# Substitutions in an antibody Fv against a Parafrankia HIRAN domain protein

The lone cysteine of this HIRAN domain-containing protein from Parafrankia sits on a helix beside a glutamate, in a site that combines acidic stretches with exposed leucines and aromatic rings.

Target: MGRRWPTNAAGQTYGSLSDVDEAGDEPDLYLAQATNGRTGYLNRAECEAATGGTVSTLEEAAAWNRRLADLAAAGETISVPVYAEDGRTVVGRFEFANPAQGRVRPRPQRPPRSE

Starting Fv: VH: QVQLQQSDAELVKPGASVKISCKASGYTFTSFAIHWAKQKPEQGLEWIGYIYPRWLMIKYNEKFKGKATLTADKSSSTAYMQLNSLTSEDSAVYFCKRDGRDHWGQGTTLTVSS VL: DIQMTQSPASLSVSVGETVTITCRASENIDNGLAWYQQKQGKSPQLLVYAASNLADGVPSRFSGSGSGTQYSLKINSLQSEDFGSYYCQHNSDFPFTFGGGTRLEIK

Folding the sequences together gives this model.
Amino acid sequence: MGRRWPTNAAGQTYGSLSDVDEAGDEPDLYLAQATNGRTGYLNRAECEAATGGTVSTLEEAAAWNRRLADLAAAGETISVPVYAEDGRTVVGRFEFANPAQGRVRPRPQRPPRSE
Amino acid sequence: QVQLQQSDAELVKPGASVKISCKASGYTFTSFAIHWAKQKPEQGLEWIGYIYPRWLMIKYNEKFKGKATLTADKSSSTAYMQLNSLTSEDSAVYFCKRDGRDHWGQGTTLTVSS
Amino acid sequence: DIQMTQSPASLSVSVGETVTITCRASENIDNGLAWYQQKQGKSPQLLVYAASNLADGVPSRFSGSGSGTQYSLKINSLQSEDFGSYYCQHNSDFPFTFGGGTRLEIK
Repeated sequence: MGRRWPTNAAGQTYGSLSDVDEAGDEPDLYLAQATNGRTGYLNRAECEAATGGTVSTLEEAAAWNRRLADLAAAGETISVPVYAEDGRTVVGRFEFANPAQGRVRPRPQRPPRSE
Repeated sequence: QVQLQQSDAELVKPGASVKISCKASGYTFTSFAIHWAKQKPEQGLEWIGYIYPRWLMIKYNEKFKGKATLTADKSSSTAYMQLNSLTSEDSAVYFCKRDGRDHWGQGTTLTVSS
Repeated sequence: DIQMTQSPASLSVSVGETVTITCRASENIDNGLAWYQQKQGKSPQLLVYAASNLADGVPSRFSGSGSGTQYSLKINSLQSEDFGSYYCQHNSDFPFTFGGGTRLEIK
């Protein structure tokens, strides 16, 4: 299949991770199943943003970690829309694991230690 | 050269847990999902699920939810599958496979013996 | 779940013959289908992806075809090294199910 992904009317490429041949050859939209059981597509850029992939400075990393801790404390998940192949019609949502929430041993309410 | 090296064969008792490893090399670990498959003699192949290390995105075959737990360690480029509450039905060869073209681990044989 | 019905379950054929193995999906899988060969005691090896594309290094005597719900793997002029098991797998929807397999024995 090479780099010839099908393209929707908006010019976005779409397909399955199982068909990616090389790093950097990813489609714009990835096949996924929403929490409601419907199959659709995740937007790659939205997933990168939702999982901290756009964080590039120490300030951004600290803000990102505070956001994860706040979501975990609120009992909220990290989620993004799942789209139809048109890239805009929402068919459901997809949830990512929050590292702060997935670690249940300590409650993340303590201030940082001075060290 | 892409390589997936799986952990050694396991002989375990019913009720135990086992953690099978799949060490990746020769490519950027975070760029591809790792799939897991089960093969019992005479029963063919079953897809268990995948993990995409970049986002720790996991999808299970519903048949294996609760039985299998997929994790990945980016720093060691290693994917793991833990199998819980083992029974004789879990005796099989387990494969990891990278997304894209034809990169399989060598298989890990699990024998659950009462 | 999309069911993959693979046939035949086994074949005994001679070197030089032509073999066709089929997979039928219970729903349209839109060419999201791979074929694998597995030798005794080894990992599967990819032959065909996206229904009709040969993987690197696969001899041209192998070909994949089909669309919708019906797909075939054809092996022209069988060689002795072609014996083993063959599986289809789809990646159109979750879970990514395999066909039941075809054991190809060469006499």

All structures are predicted, and each outcome comes from a computed assessment of the interface rather than a measurement. HC and LC mark the antibody's heavy and light chains, each numbered sequentially. Every variant is made from, and compared with, the current lead, initially the starting Fv.

## Leucine in place of HC Arg54

The calculation strongly disfavors this variant. Arg54, in CDR-H2, forms a salt bridge with target Glu48. Leucine offers that carboxylate neither charge nor a hydrogen bond, which may be why the complex cannot be modelled reliably.

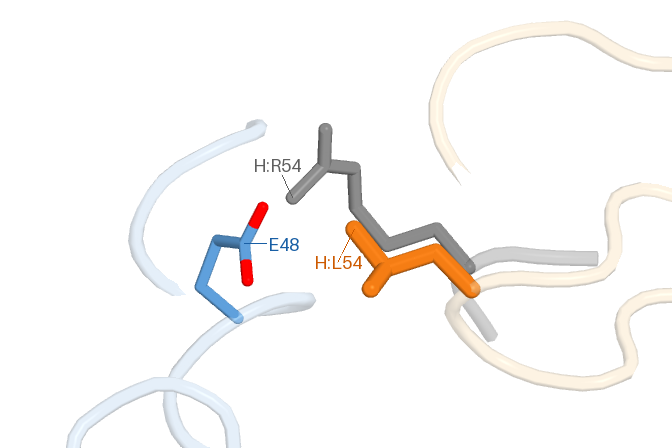
Leucine in place of HC Arg54, overlaid on the earlier pose near Glu48, with the old side chain gray, the new orange and the target blue. Dashes in these pictures mark polar contacts in a single prediction; the text goes by what most predictions agree on, which may be fewer bonds.

## Threonine in place of HC Lys59

This substitution is favored and becomes the current lead. The CDR-H2 lysine hydrogen-bonds to target Gln33, whereas threonine only grazes target Gln33 and Phe94. HC Tyr50 and Met57 gain contact with target Leu17, so the shorter side chain may allow closer hydrophobic packing.

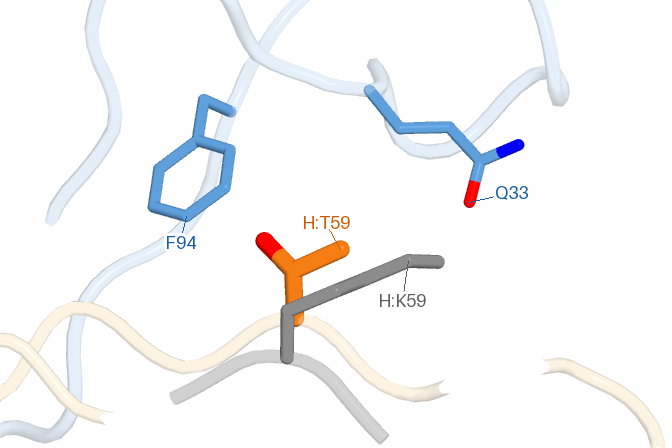
Threonine in place of HC Lys59, with target Gln33 and Phe94.

## Proline in place of HC Trp55

Proline is heavily disfavored. The CDR-H2 tryptophan spreads across target Tyr30, Arg44, Cys47, Glu48, Thr51 and Phe96, of which proline keeps only Thr51 and Phe96. It brings no hydrogen-bond donor to compensate and may also distort the loop.

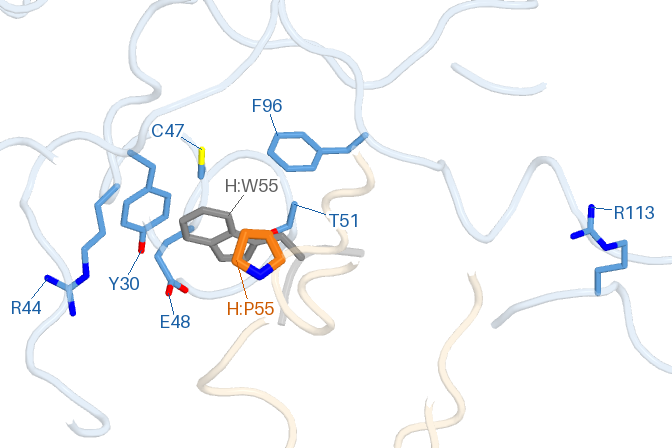
Proline in place of HC Trp55, with target Tyr30, Cys47, Glu48, Thr51 and Phe96.

## Methionine in place of LC Phe94

The calculation disfavors methionine. In CDR-L3, the phenylalanine lies against the target's strand residues Leu31, Ala32, Gln33 and Thr39. Methionine holds only Leu31 and Ala32, suggesting that a flat ring covers this surface better than a flexible chain.

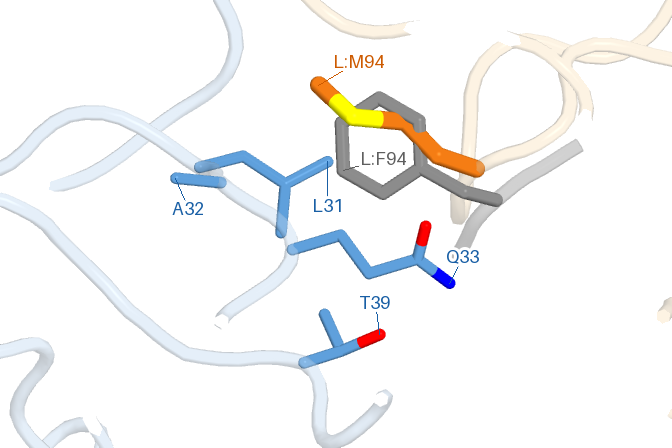
Methionine in place of LC Phe94, with target Leu31, Ala32, Gln33 and Thr39.

## Tyrosine in place of HC Arg54

This variant is disfavored. Tyrosine rests against target Glu48 and hydrogen-bonds to it, but the salt bridge is gone, as is HC Tyr50's contact with target Leu17. Together with the leucine result, this suggests that a neutral donor only partly replaces the positive charge.

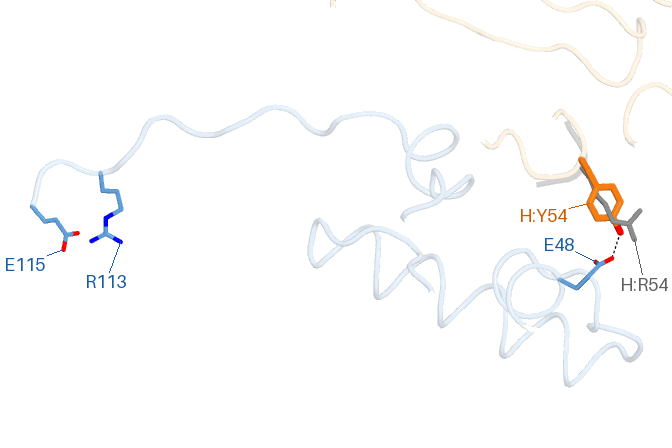
Tyrosine in place of HC Arg54, with target Glu48, Arg113 and Glu115.

## Glutamine in place of HC Trp55

Glutamine is neither favored nor disfavored, so tryptophan stays. It gives up most of the ring's coverage but still touches target Cys47 and hydrogen-bonds to Tyr30 and Glu48. These bonds, which proline cannot donate, plausibly offset the lost packing.

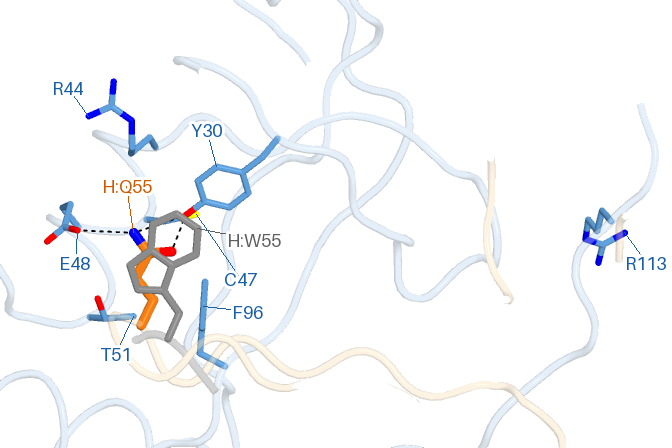
Glutamine in place of HC Trp55, with target Tyr30, Cys47 and Glu48.

## Phenylalanine in place of HC Tyr50, tyrosine in place of LC Phe94

The calculation favors the pair, and both enter the current lead. In CDR-H2, Phe50 meets target Leu17 as tyrosine did. LC Tyr94 keeps target Leu31, Ala32 and Gln33 but loses Thr39, while HC Met57 gains target Leu42. Both positions remain aromatic, and neither substitution can be credited separately.

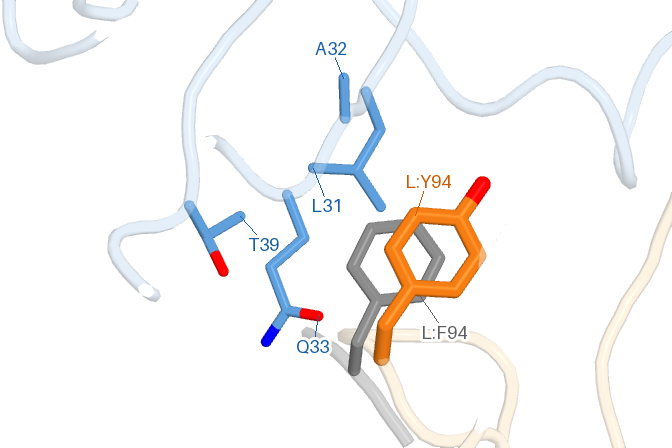
Tyrosine in place of LC Phe94, with target Leu31, Ala32, Gln33 and Thr39.

## Lysine in place of LC Asp93

Lysine is favored and carried forward. The CDR-L3 aspartate hydrogen-bonds to target Thr39, while lysine merely brushes Thr39 and Leu31. HC Phe32 gains target Ala23, but salt bridges from HC Arg54 to target Glu26 and HC Arg98 to target Glu22 disappear. These contacts do not explain the gain, though the charge reversal may suit the acidic site.

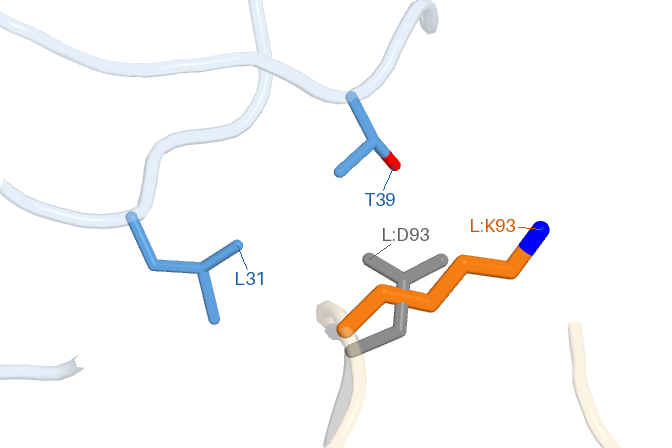
Lysine in place of LC Asp93, with target Leu31 and Thr39.

## Leucine in place of HC Asp99

The calculation disfavors this CDR-H3 substitution. Both side chains touch target Ser18, and contacts are even added elsewhere, so the cause is unclear. A bulky, nonpolar group may sit poorly beside the serine hydroxyl.

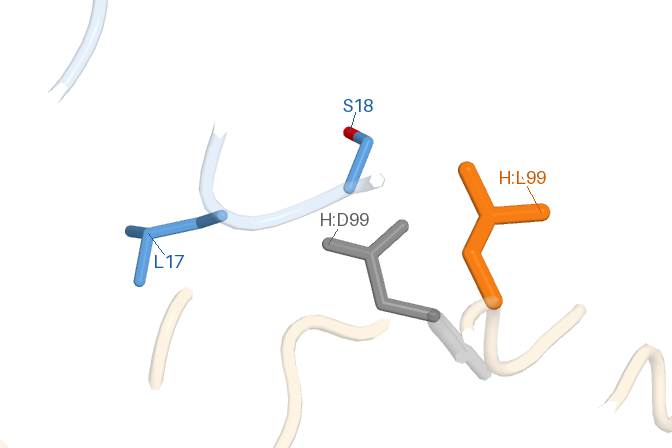
Leucine in place of HC Asp99, with target Leu17 and Ser18.

## Serine in place of LC Tyr94

Serine is strongly disfavored. Tyrosine's cover of target Leu31, Ala32 and Gln33 shrinks to a glancing contact with Gln33, and LC Phe96 loses target Ser18. A hydroxyl without the ring appears insufficient.

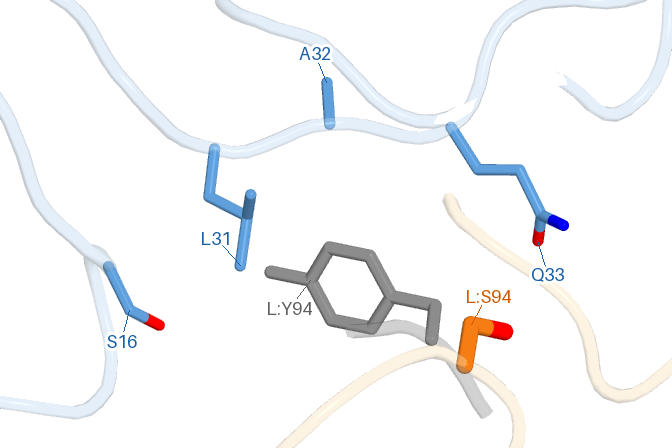
Serine in place of LC Tyr94, with target Leu31, Ala32 and Gln33.

## Phenylalanine in place of HC Met57

This variant is disfavored. The CDR-H2 methionine nestles among target Leu42, Phe94 and Phe96, and the ring trades Phe96 for Leu17. HC Phe32 also loses target Ala23, and LC Tyr94 loses target Gln33. A rigid side chain may fit this patch only by shifting the rest of the interface.

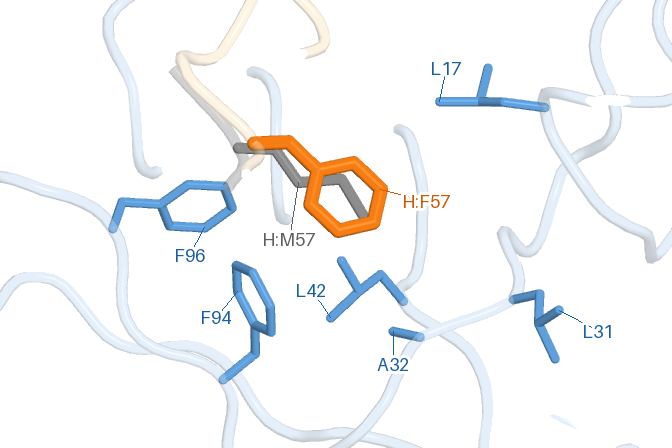
Phenylalanine in place of HC Met57, with target Leu17, Leu42, Phe94 and Phe96.

## Phenylalanine in place of LC Ser92

The calculation shows no real preference, and serine stays. Either residue at this CDR-L3 position only skims target Leu31, so the added ring seems to find little to bury.

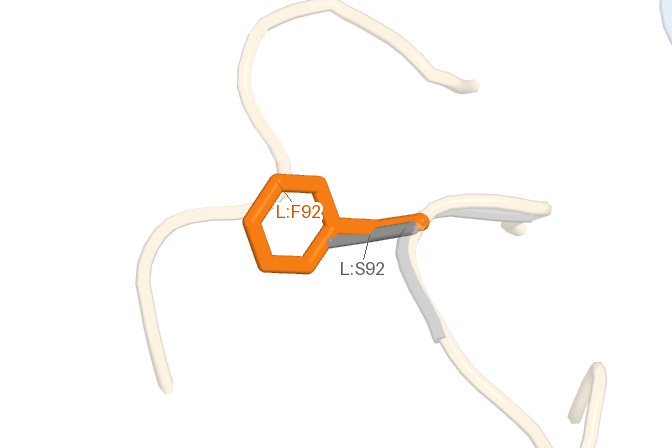
Phenylalanine in place of LC Ser92, with no target residue near enough to draw.

## Arginine in place of LC Tyr94

Arginine is disfavored by a wide margin. It keeps target Gln33 but loses Leu31 and Ala32, and LC Phe96 also leaves target Leu31. Length apparently cannot replace the ring, and a charge is probably a poor match for this nonpolar spot.

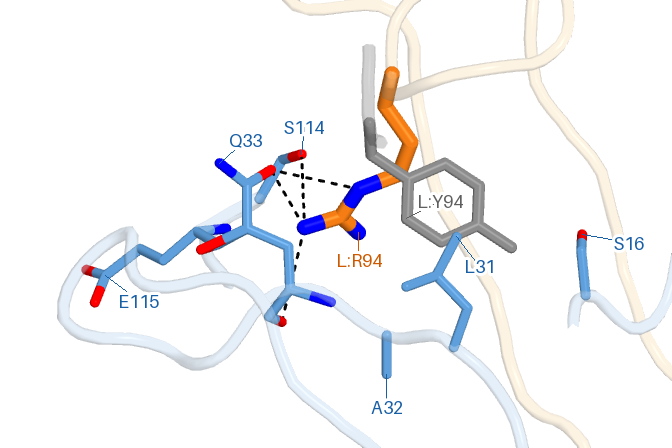
Arginine in place of LC Tyr94, with target Leu31, Ala32 and Gln33.

## Glycine in place of HC Tyr52

The calculation sharply disfavors glycine. The CDR-H2 tyrosine leans on target Leu17, whereas glycine makes no lasting contact. A new hydrogen bond from LC Tyr94 to the target's Leu31 backbone does not compensate. Uncovering Leu17 is a likely cost, and the loop may also loosen.

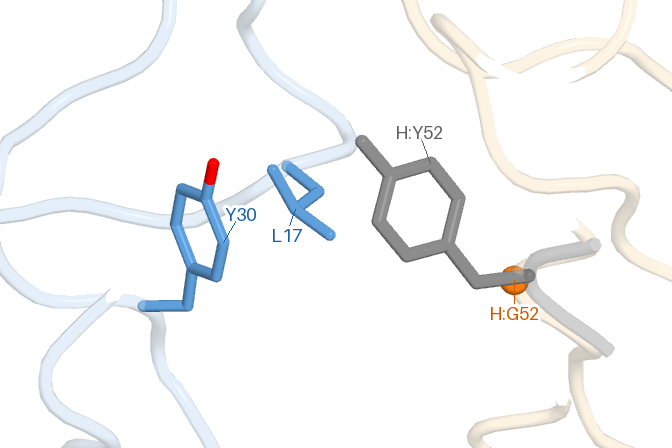
Glycine in place of HC Tyr52, with target Leu17 and Tyr30.

## Alanine in place of LC Tyr94

This substitution is strongly disfavored. Of tyrosine's contacts with target Leu31, Ala32 and Gln33, only a faint one with Gln33 survives, and LC Asn91 loses its hydrogen bond to target Ser18. Since alanine fares as serine does, the missing ring seems to matter more than the replacement's polarity.

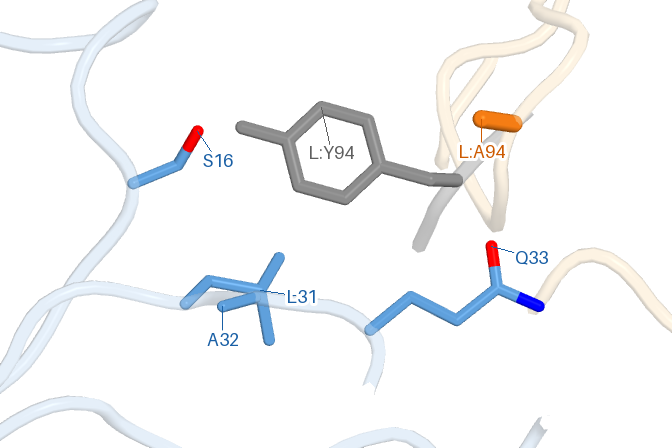
Alanine in place of LC Tyr94, with target Leu31, Ala32 and Gln33.

## Threonine in place of HC Asp99

Threonine comes out about level and is not adopted. It keeps target Ser18 and adds Leu17, while HC Gly100 forms a backbone hydrogen bond with target Val20. Given leucine's result, a small polar residue seems suitable here, with or without charge.

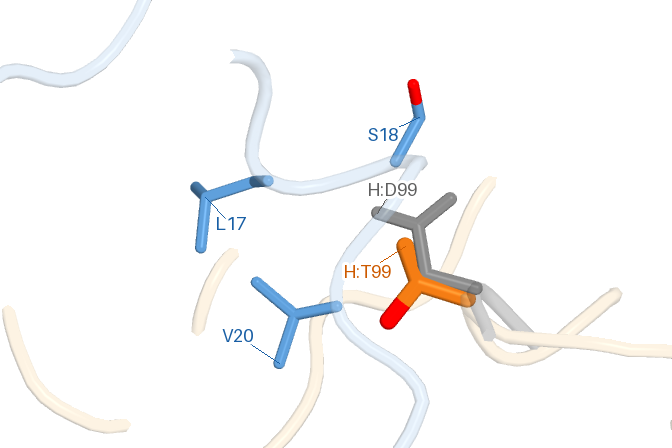
Threonine in place of HC Asp99, with target Leu17, Ser18 and Val20.

## Serine in place of LC Asn91

The calculation is indifferent, so asparagine remains. Its hydrogen bonds from CDR-L3 to target Ser18 and Asp19 vanish, leaving serine a slight contact with Leu31. HC Asp99 now hydrogen-bonds to target Ser18, which may balance the loss.

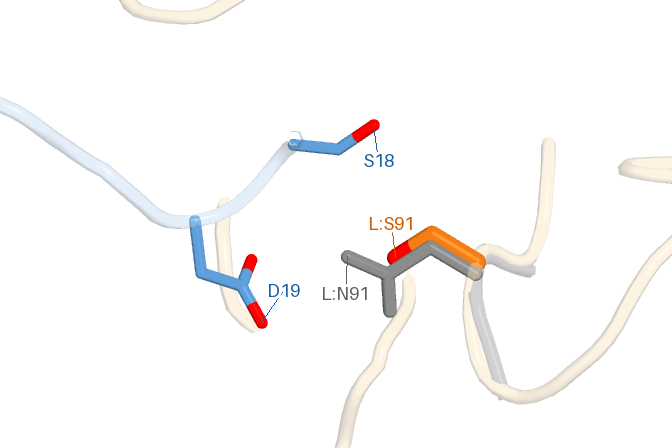
Serine in place of LC Asn91, with target Ser18 and Asp19.

## Proline in place of HC Ile58, isoleucine in place of HC Arg101

The pair is heavily disfavored, and no dependable pose emerges. Beforehand, Ile58 in CDR-H2 only grazes target Phe94 and Ala97, and Arg101 in CDR-H3 lightly touches target Asp21. Proline could disturb the backbone, and isoleucine removes a positive charge near an acidic loop, but their effects cannot be separated.

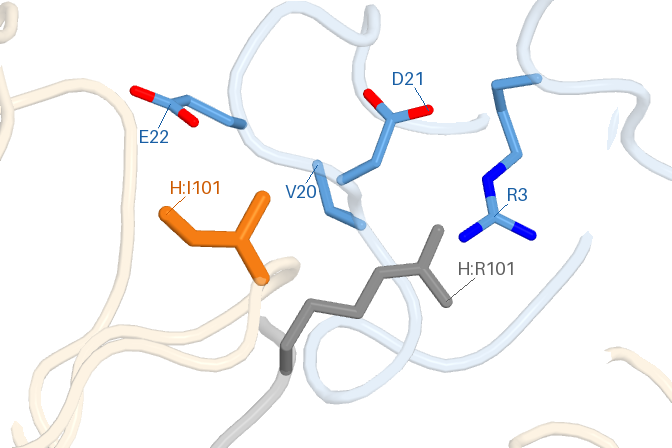
Isoleucine in place of HC Arg101, with target Val20, Asp21 and Glu22.

## What the predictions favor for this target

The best design carries HC Phe50 and Thr59 with LC Lys93 and Tyr94. The calculation strongly favors it over the starting Fv, and its interface is predicted with confidence.

Final Fv: VH: QVQLQQSDAELVKPGASVKISCKASGYTFTSFAIHWAKQKPEQGLEWIGFIYPRWLMITYNEKFKGKATLTADKSSSTAYMQLNSLTSEDSAVYFCKRDGRDHWGQGTTLTVSS VL: DIQMTQSPASLSVSVGETVTITCRASENIDNGLAWYQQKQGKSPQLLVYAASNLADGVPSRFSGSGSGTQYSLKINSLQSEDFGSYYCQHNSKYPFTFGGGTRLEIK

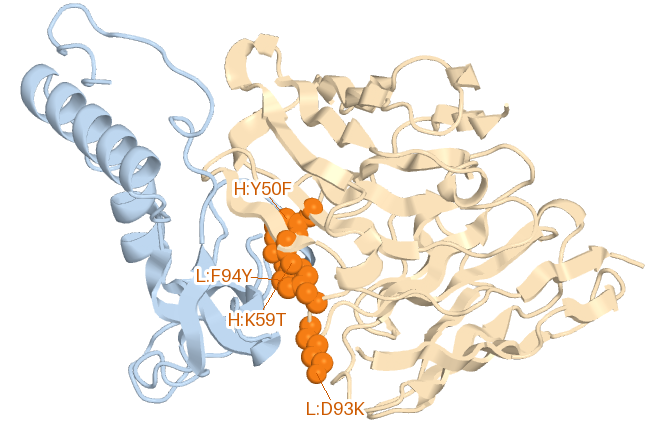
The final complex, with the target pale blue, the binder pale orange and the substituted side chains as orange spheres.

The predictions favor a positive charge at HC 54 facing target Glu48, an aromatic ring at LC 94 across target Leu31 to Gln33, and HC Tyr52 covering target Leu17. HC 57 does better with flexible methionine than with phenylalanine against target Leu42, Phe94 and Phe96. HC 55 can work through tryptophan's broad packing or glutamine's hydrogen bonds, and HC 99 suits a small polar residue beside target Ser18.

At the margins, threonine at HC 59 and lysine at LC 93 are preferred even though each gives up a hydrogen bond, while LC 91 and 92 tolerate the substitutions tried. The changes to avoid, by these calculations, are a nonaromatic residue at LC 94, a neutral one at HC 54, glycine at HC 52, proline at HC 55, leucine at HC 99, and the combination of HC Pro58 with Ile101.